# A nanobody against a Micromonosporaceae plasmid activator

A tyrosine on a β-strand was the landmark of this binding site, offering both an aromatic ring to pack against and a hydroxyl for hydrogen bonding. It belonged to the target, the plasmid replication, integration and excision activator from Micromonosporaceae. The binder was a nanobody (VHH) of 123 residues. Every structure and every effect on binding described here was computed rather than measured.

Target sequence: MGRLLLDTSKVSYEVAVNPVPKLDQSGQQKFDRETKQPMWAVQLYALSEGSAEVINVTVVSPVMPAVAVRQPVVPMDLEALPWVNDRDGKVRSGVAFRASALTAMETAGV

Starting nanobody: DVQLVESGGGLVQPGGSLRLSCAASGFTSSIHYMGWFRQAPGKEREFIGAIDLKIDHTFYAVSVKGRFTISRDNSKNTLYLQMNSLRPEDTAVYYCAATTNPYSVSESSFDYWGQGTLVTVSS

Predicted complex (target, then binder):
């Protein structure tokens, strides 16, 4: 399954867990193979007209996103990556999320 | 056993306000989210908002943000929903719910539900 680019224009996002380095099995920060940039793990609430989701987003960016818990943000280039793992007859599935940045939302007068 | 009881529903005019209460009993420290859902006749139940009890943070569906406010009284184990600027489309049965699951706030993730309280917004 390929990567699915998501339309973020009707969803509001808020930081649920502060960004941290995304670590490999040895405890070292992971880097994206294509861009060579470090990976950061962050948890967001994704809020819609009558629904909410908790999503774990990998941010691929040269620096840690400068955002914190409770902050409204816009994830840039947000993608969904569905995955399936079949190991010893035990099937697990889920969706990974990736973004190139998290930007703080400016307060609008609306 | 966790039990949730909503109260405060009733008839209110458009533009009016109403406060709902959710009294919790049998509460355990493992509850991660408490929140409010609503269901209008013939519609699916929809998320209104919730509080993350571990960090004391409220968040809301886009449809109600700015009009509805969630708060709690820790001494009474009570969750509140303050509803302002009510519209006819806010007419629904309102449910309080709770979950131990830190990874989801979807309807199916909520383990504990109240019986609901009816709110009617009509002139």
């Amino acid at each position: 399954m390929g990567r699915l680019l998501l339309d973020t224009s009707k969803v509001s996002y808020e930081v649920a867990v502060n960004p941290v380095p995304k670590l490999d099995q040895s405890g070292q920060q992971k880097f994206d193979r294509e861009t060579k940039q470090p990976m950061w793990a962050v948890q967001l609430y994704a809020l819609s007209e009558g629904s909410a989701e908790v999503i774990n987003v990998t941010v691929v960016s040269p620096v840690m996103p400068a955002v914190a818990v409770r902050q409204p943000v816009v994830p840039m280039d947000l993608e969904a990556l569905p995955w399936v793992n079949d190991r010893d007859g035990k099937v697990r599935s889920g969706v990974a999320f990736r973004a190139s940045a998290l930007t703080a939302m400016e307060t609008a007068g609306v | 056993d966790v039990q949730l009881v909503e109260s405060g529903g009733g008839l209110v005019q458009p533009g009016g306000s109403l406060r709902l209460s959710c009294a919790a009993s049998g509460f355990t420290s493992s509850i991660h989210y408490m929140g409010w859902f609503r269901q209008a006749p013939g519609k699916e139940r929809e998320f209104i908002g919730a509080i993350d009890l571990k960090i004391d943070h409220t968040f809301y569906a886009v449809s109600v943000k700015g009009r509805f406010t969630i708060s709690r009284d820790n001494s009474k184990n009570t969750l509140y929903l303050q509803m302002n600027s009510l519209r006819p489309e806010d007419t629904a049965v309102y449910y309080c719910a709770a979950t131990t699951n830190p990874y989801s706030v979807s309807e199916s993730s909520f383990d504990y539900w109240g019986q609901g309280t009816l709110v009617t917004v009509s002139s």

Numbering runs sequentially along each chain and follows no antibody scheme.

In the starting model, that tyrosine, target Tyr45, lay against binder Tyr33 and Phe59 and hydrogen-bonded to binder Asp52. The nanobody's framework met the target's Ser48–Ser51 loop, while CDR2 reached target Glu14 and Arg70, and CDR3 rested on the Ala52–Val54 strand. Each round tested one substitution on the current lead, meaning the best design up to that point.

## Round 1: Y103N

For the Y103N variant, binding was expected to be stronger than the starting design's. In CDR3, binder Tyr103 had only grazed target Gln43 and Val54, whereas Asn103 formed a hydrogen bond to Gln43. A compact amide probably suited this partly polar edge better than a large ring with little to rest on. The variant became the current lead.

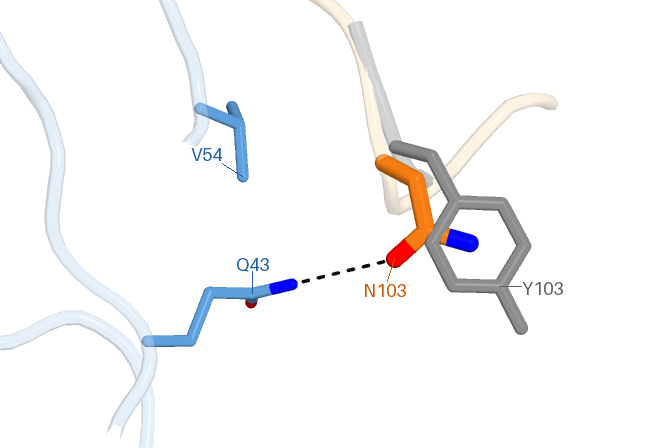
Y103N beside target Gln43 and Val54, with the old side chain in gray, the new one in orange and the target's residues in blue. The close-ups each come from a single predicted structure, whose polar contacts are dashed; the discussion ignores those that don't recur across predictions.

## Round 2: Y33F

In the Y33F variant, the predicted interaction with the target was roughly preserved. Phe33 in CDR1 leaned on target Tyr45 as the tyrosine had, and binder His57 also came to rest against Tyr45. The ring therefore seemed to matter more than its hydroxyl at this stage. With no clear gain, the current lead kept Tyr33.

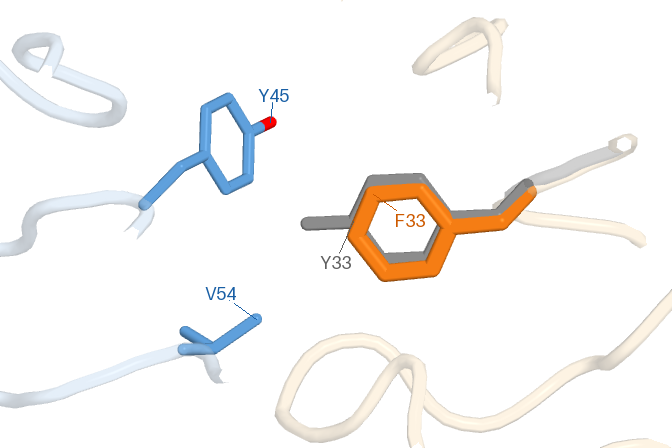
Y33F with target Tyr45 and Val54.

## Round 3: V105T

The V105T variant was predicted to be a weaker binder than the current lead. Val105 in CDR3 had nestled against target Ala52, Glu53 and Val54, and threonine traded that packing for a hydrogen bond to the Ala52 backbone. The two side chains have similar shapes, so the result suggested that this patch preferred a methyl group to a hydroxyl, which must shed water to bind. Val105 stayed.

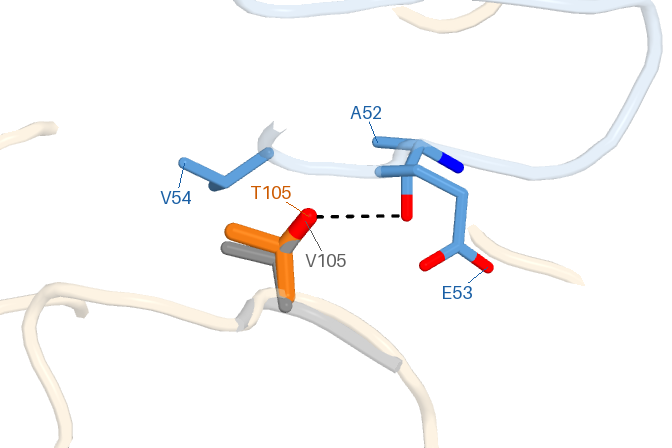
V105T alongside target Ala52, Glu53 and Val54.

## Round 4: I55R

The I55R variant's predicted affinity for the target increased. Ile55 in CDR2 had made a backbone hydrogen bond to target Arg70, whereas Arg55 merely brushed target Ala16 and Val17. The hydrogen bonds from binder His57 to target Glu14 and from binder Asn103 to target Gln43 also disappeared.

These contacts did not explain the gain. Arginine may simply have suited an exposed position near a site with several glutamates. I55R joined Y103N in the current lead.

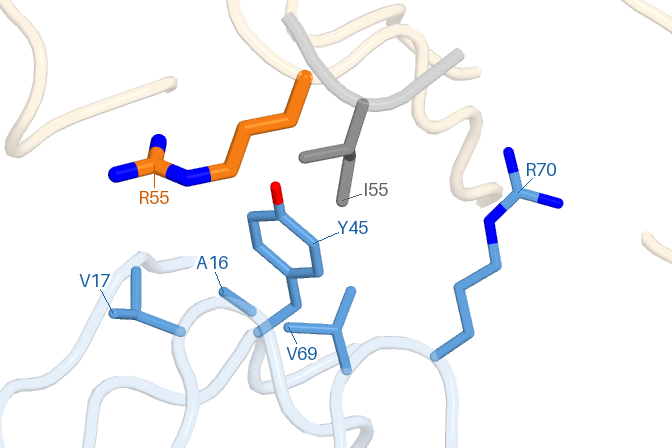
I55R with target residues including Ala16, Val17 and Arg70.

## Round 5: F59V

Carrying F59V, the modelled complex appeared less stable than the current lead's. Val59 in CDR2 still touched target Tyr45 and Leu47, as phenylalanine had. Binder Tyr33 and Asn103 even gained hydrogen bonds to target Tyr45 and Gln43, respectively, and binder Val105 gained packing against target Glu53. Valine probably covered the hydrophobic patch less fully than a broad ring, and the additions did not compensate. Phe59 was retained.

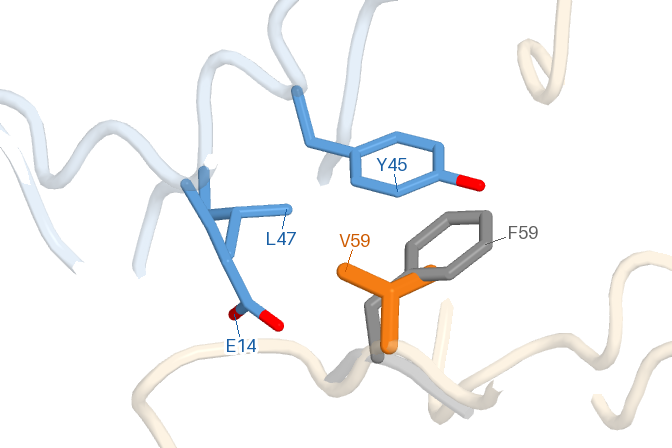
F59V with target Glu14, Tyr45 and Leu47.

## Round 6: N103W

Set against the current lead, the N103W variant was predicted to bind more weakly. Asparagine and tryptophan at this CDR3 position both made only glancing contact with target Gln43, Val54 and Asn56. The indole apparently added bulk without finding a surface to cover, much like the original tyrosine. Asn103 remained.

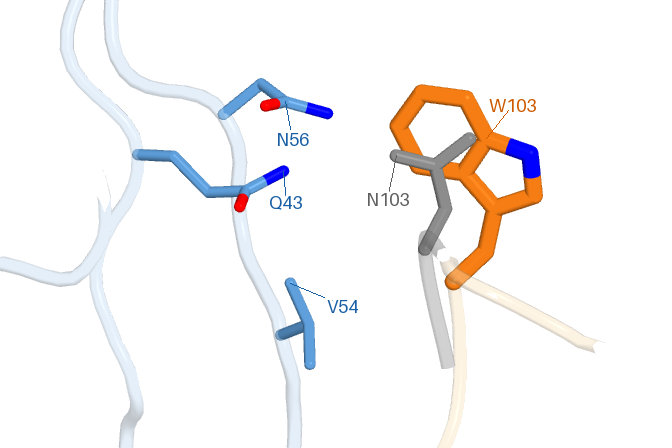
N103W near target Gln43, Val54 and Asn56.

## Round 7: F59H

For the F59H variant, binding was expected to be far weaker than the current lead's. Binder Phe59 had covered target Tyr45 and Leu47, but the histidine variant could not be placed reliably on the target, so its contacts were unknown. A smaller, more polar ring was plausibly a poor match for that hydrophobic surface. The substitution was dropped.

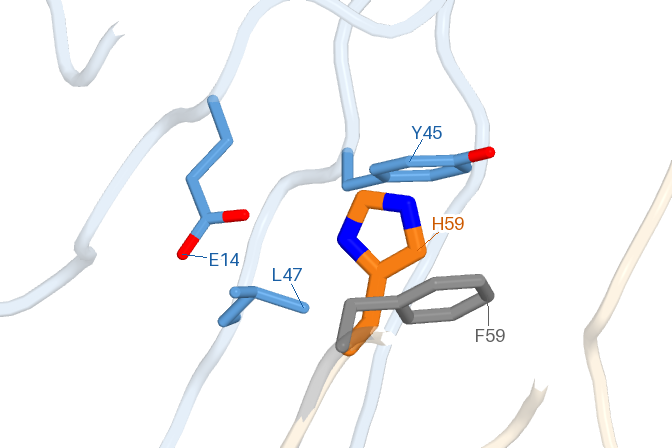
F59H laid onto the earlier design's pose, with target Glu14, Tyr45 and Leu47.

## Round 8: S104L

In the S104L variant, the computed interaction with the target was greatly weakened. Ser104 in CDR3 had lightly touched target Val54, while Leu104 found no consistent partner on the target. Elsewhere, binder Phe59 gained packing against target Ala52. Such modest changes did not account for so large a loss, although the small serine may have helped CDR3 hold its shape. Ser104 was kept.

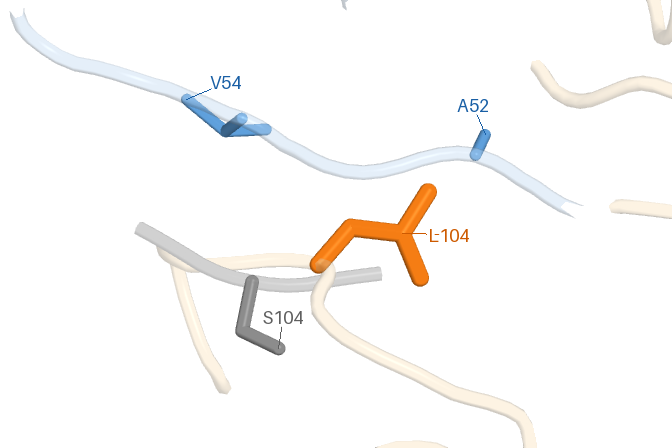
S104L next to target Ala52 and Val54.

## Round 9: H57W

The H57W variant was predicted to be a much weaker binder than the current lead. His57 in CDR2 had lain against the target's loop residues Val69 and Arg70. With tryptophan, no dependable binding arrangement emerged, perhaps because the larger ring could not fit the space that histidine occupied. His57 stayed in place.

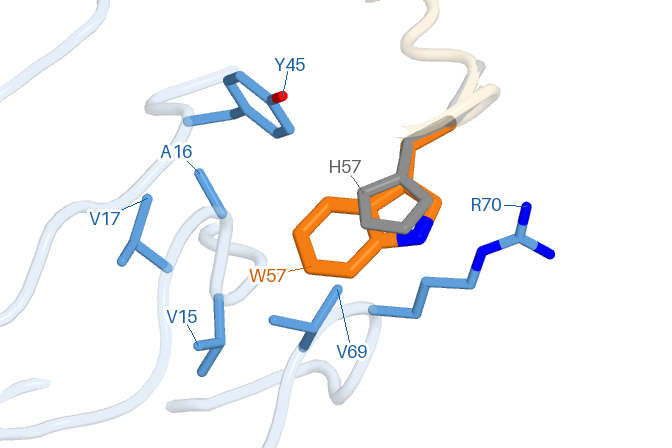
H57W superimposed on the earlier design's pose, with target residues including Tyr45, Val69 and Arg70.

## Round 10: D52G

The D52G variant's predicted affinity fell sharply. Asp52 in CDR2 had hydrogen-bonded to target Tyr45, and with glycine there, the nanobody's placement became uncertain. Glycine has no side chain to make that bond and also loosens the backbone, so either effect could have contributed. The current lead was unchanged.

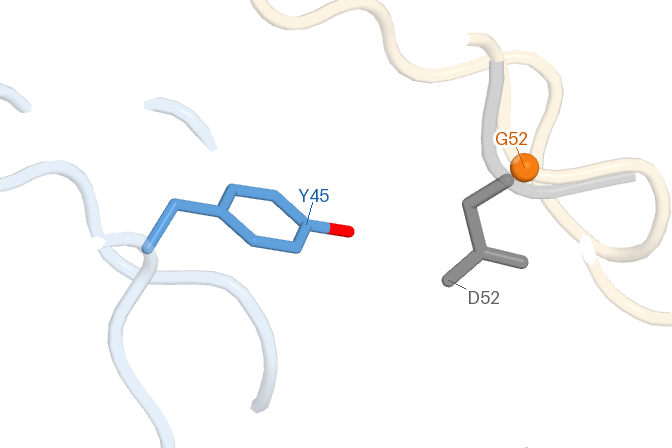
D52G laid onto the earlier design's pose beside target Tyr45.

## Round 11: D52Y

Carrying D52Y, the modelled complex appeared far less stable than the current lead's. This variant also gave no trustworthy structure to compare with the bond from binder Asp52 to target Tyr45. Tyrosine can form hydrogen bonds, but its hydroxyl lies much farther from the backbone. Together with glycine, it suggested a need for a short polar side chain. D52Y was not carried forward.

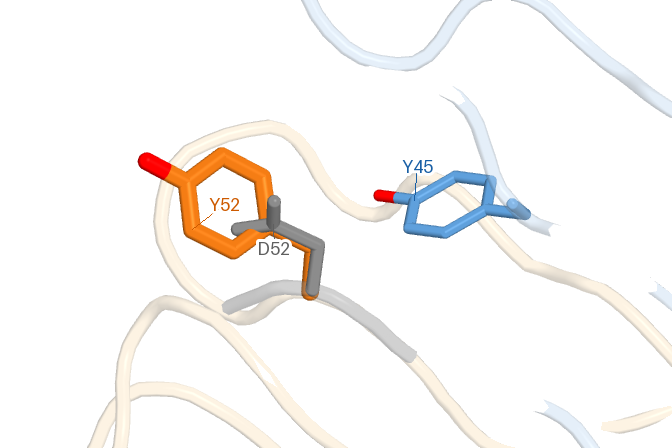
D52Y overlaid on the earlier design's pose, with target Tyr45.

## Round 12: F59N

Compared with the current lead, the F59N variant was predicted to bind far more weakly. A small amide replaced the binder ring that had rested on target Tyr45 and Leu47, and the resulting complex was too uncertain to interpret. Since valine had cost less than either histidine or asparagine, nonpolar character seemed especially important here. The lead kept Phe59.

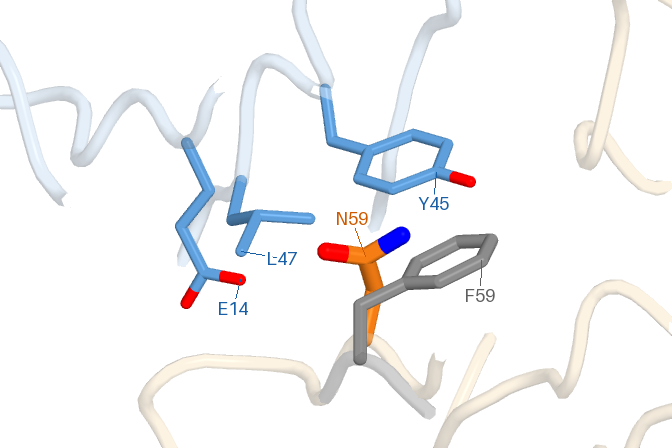
F59N placed on the earlier design's pose, near target Glu14, Tyr45 and Leu47.

## Round 13: N103E

For the N103E variant, binding was expected to be about on par with the current lead's. Binder Asn103 had skimmed target Gln43, Val54 and Asn56, and Glu103 formed a hydrogen bond to Asn56. This edge seemed to tolerate another polar residue, though the cost of ordering and partly desolvating glutamate may have offset the new bond. Asn103 was retained.

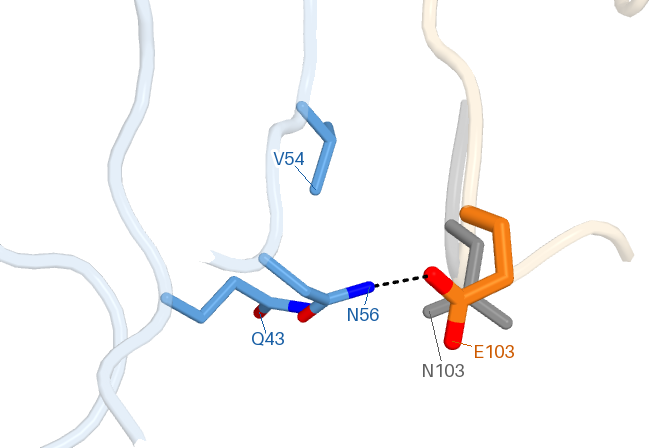
N103E with target Gln43, Val54 and Asn56.

## Round 14: F59Y

In the F59Y variant, the predicted interaction was severely weakened. Only a hydroxyl was added to the binder ring that had contacted target Tyr45 and Leu47, yet the nanobody could no longer be positioned with confidence. The hydroxyl may have lacked room or a polar partner. That reading agreed with the other substitutions here, which pointed to a closely fitting nonpolar contact. Phe59 stayed.

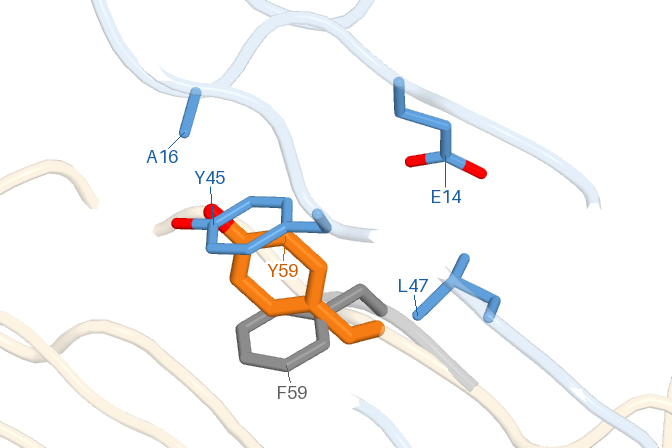
F59Y laid onto the earlier design's pose, with target Glu14, Ala16, Tyr45 and Leu47.

## Round 15: D52N

The D52N variant was predicted to be a stronger binder than the current lead. Asn52 in CDR2 kept aspartate's hydrogen bond to target Tyr45. Binder Tyr33 also gained a hydrogen bond to Tyr45, and binder His57 recovered its bond to target Glu14.

Unlike glycine or tyrosine, asparagine has nearly the same reach as aspartate. Its neutral amide is easier to bury and can both donate and accept hydrogen bonds, which may have favored the surrounding network. D52N joined Y103N and I55R in the current lead.

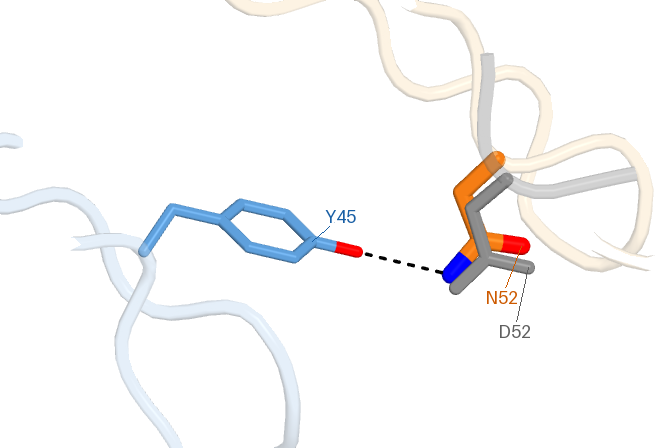
D52N beside target Tyr45.

## Round 16: N103Y

The N103Y variant's computed affinity dropped steeply. The restored tyrosine in CDR3 only grazed target Gln43 and Val54, just as Asn103 had. Binder Arg55 gained packing against target Val17, while binder His57 lost its hydrogen bond to target Glu14.

This reversal refined the lesson of round 1. Asparagine was favored even without its bond to target Gln43, so avoiding a bulky aromatic ring may have mattered more than that bond. Asn103 remained.

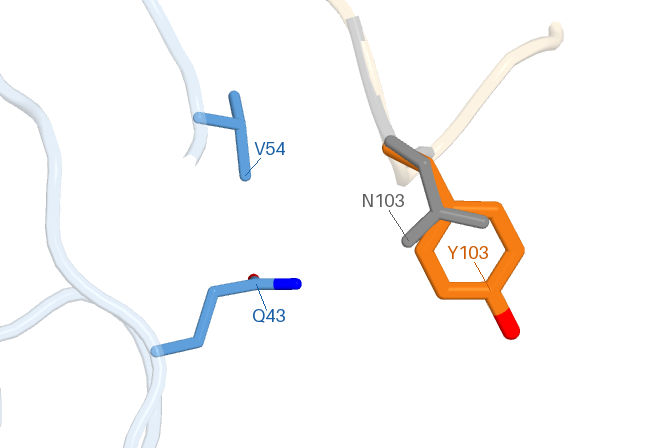
N103Y near target Gln43 and Val54.

## Round 17: D56Q

Carrying D56Q, the modelled complex appeared less stable than the current lead's. Gln56 in CDR2 preserved aspartate's backbone hydrogen bond to target Arg70. However, binder His57 switched its hydrogen bond from target Glu14 to target Tyr45, and binder Tyr33 lost its own bond to Tyr45. The aspartate may have helped organize CDR2 or complemented the nearby positive charge of Arg70. Asp56 was kept.

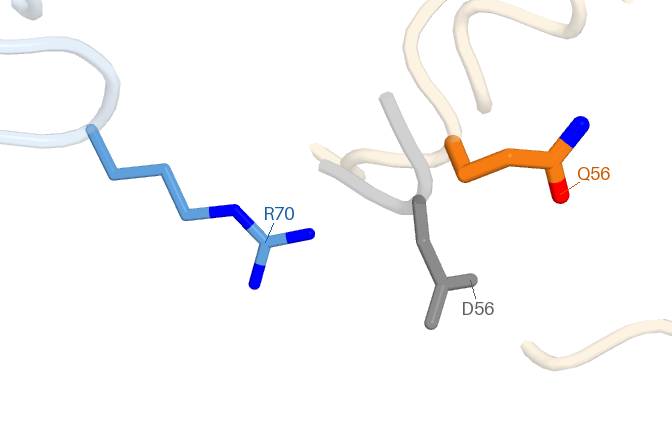
D56Q with target Arg70.

## The design carrying D52N, I55R and Y103N

The best design overall was the lead from round 15. It was predicted to bind far better than the starting nanobody, and its interface was modelled with confidence.

Final nanobody: DVQLVESGGGLVQPGGSLRLSCAASGFTSSIHYMGWFRQAPGKEREFIGAINLKRDHTFYAVSVKGRFTISRDNSKNTLYLQMNSLRPEDTAVYYCAATTNPNSVSESSFDYWGQGTLVTVSS

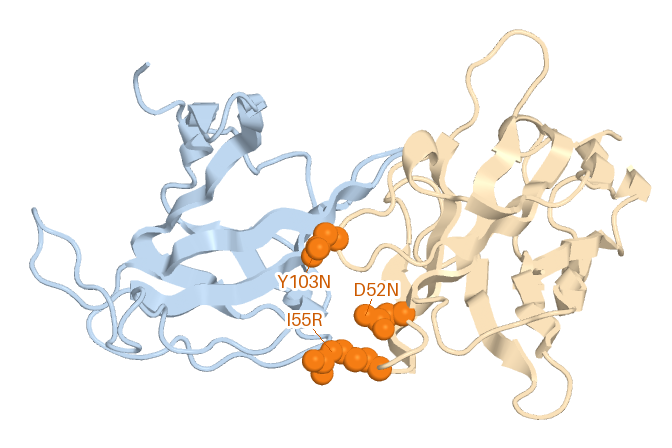
The whole final complex, with the target in pale blue, the binder in pale orange and the side chains changed by D52N, I55R and Y103N as orange spheres.

## What this target wants from a binder

The predictions favored a close fit around target Tyr45. Binder position 59 did best with phenylalanine covering target Tyr45 and Leu47, since valine was worse and histidine, asparagine and tyrosine were far worse. Binder position 52 called for a short hydrogen-bonding side chain, with asparagine ahead of aspartate. Binder position 33 accepted either tyrosine or phenylalanine, although that comparison preceded D52N and the Tyr33 hydrogen bond that came with it.

Around this core, the models favored binder His57 between target Glu14, Tyr45 and Arg70, along with binder Arg55 and Asp56, both of which made backbone hydrogen bonds to Arg70 in the final complex. In CDR3, they favored nonpolar Val105 against target Ala52 and Val54, serine over leucine at 104, and a polar, nonaromatic residue such as asparagine or glutamate at 103.

The framework supplied the rest of the interface. Binder Phe47, Val62 and Ser63 paired their backbones with those of target Gly50, Ser48 and Glu49, respectively, and binder Lys65 formed a salt bridge with target Glu14. These positions were never varied, so their side-chain preferences remained untested.

In the binder, the predictions argued against polar groups at 59 and 105, added bulk at 57 and 104, large aromatic rings at 103, glutamine at 56, and either removing or greatly enlarging the side chain at 52.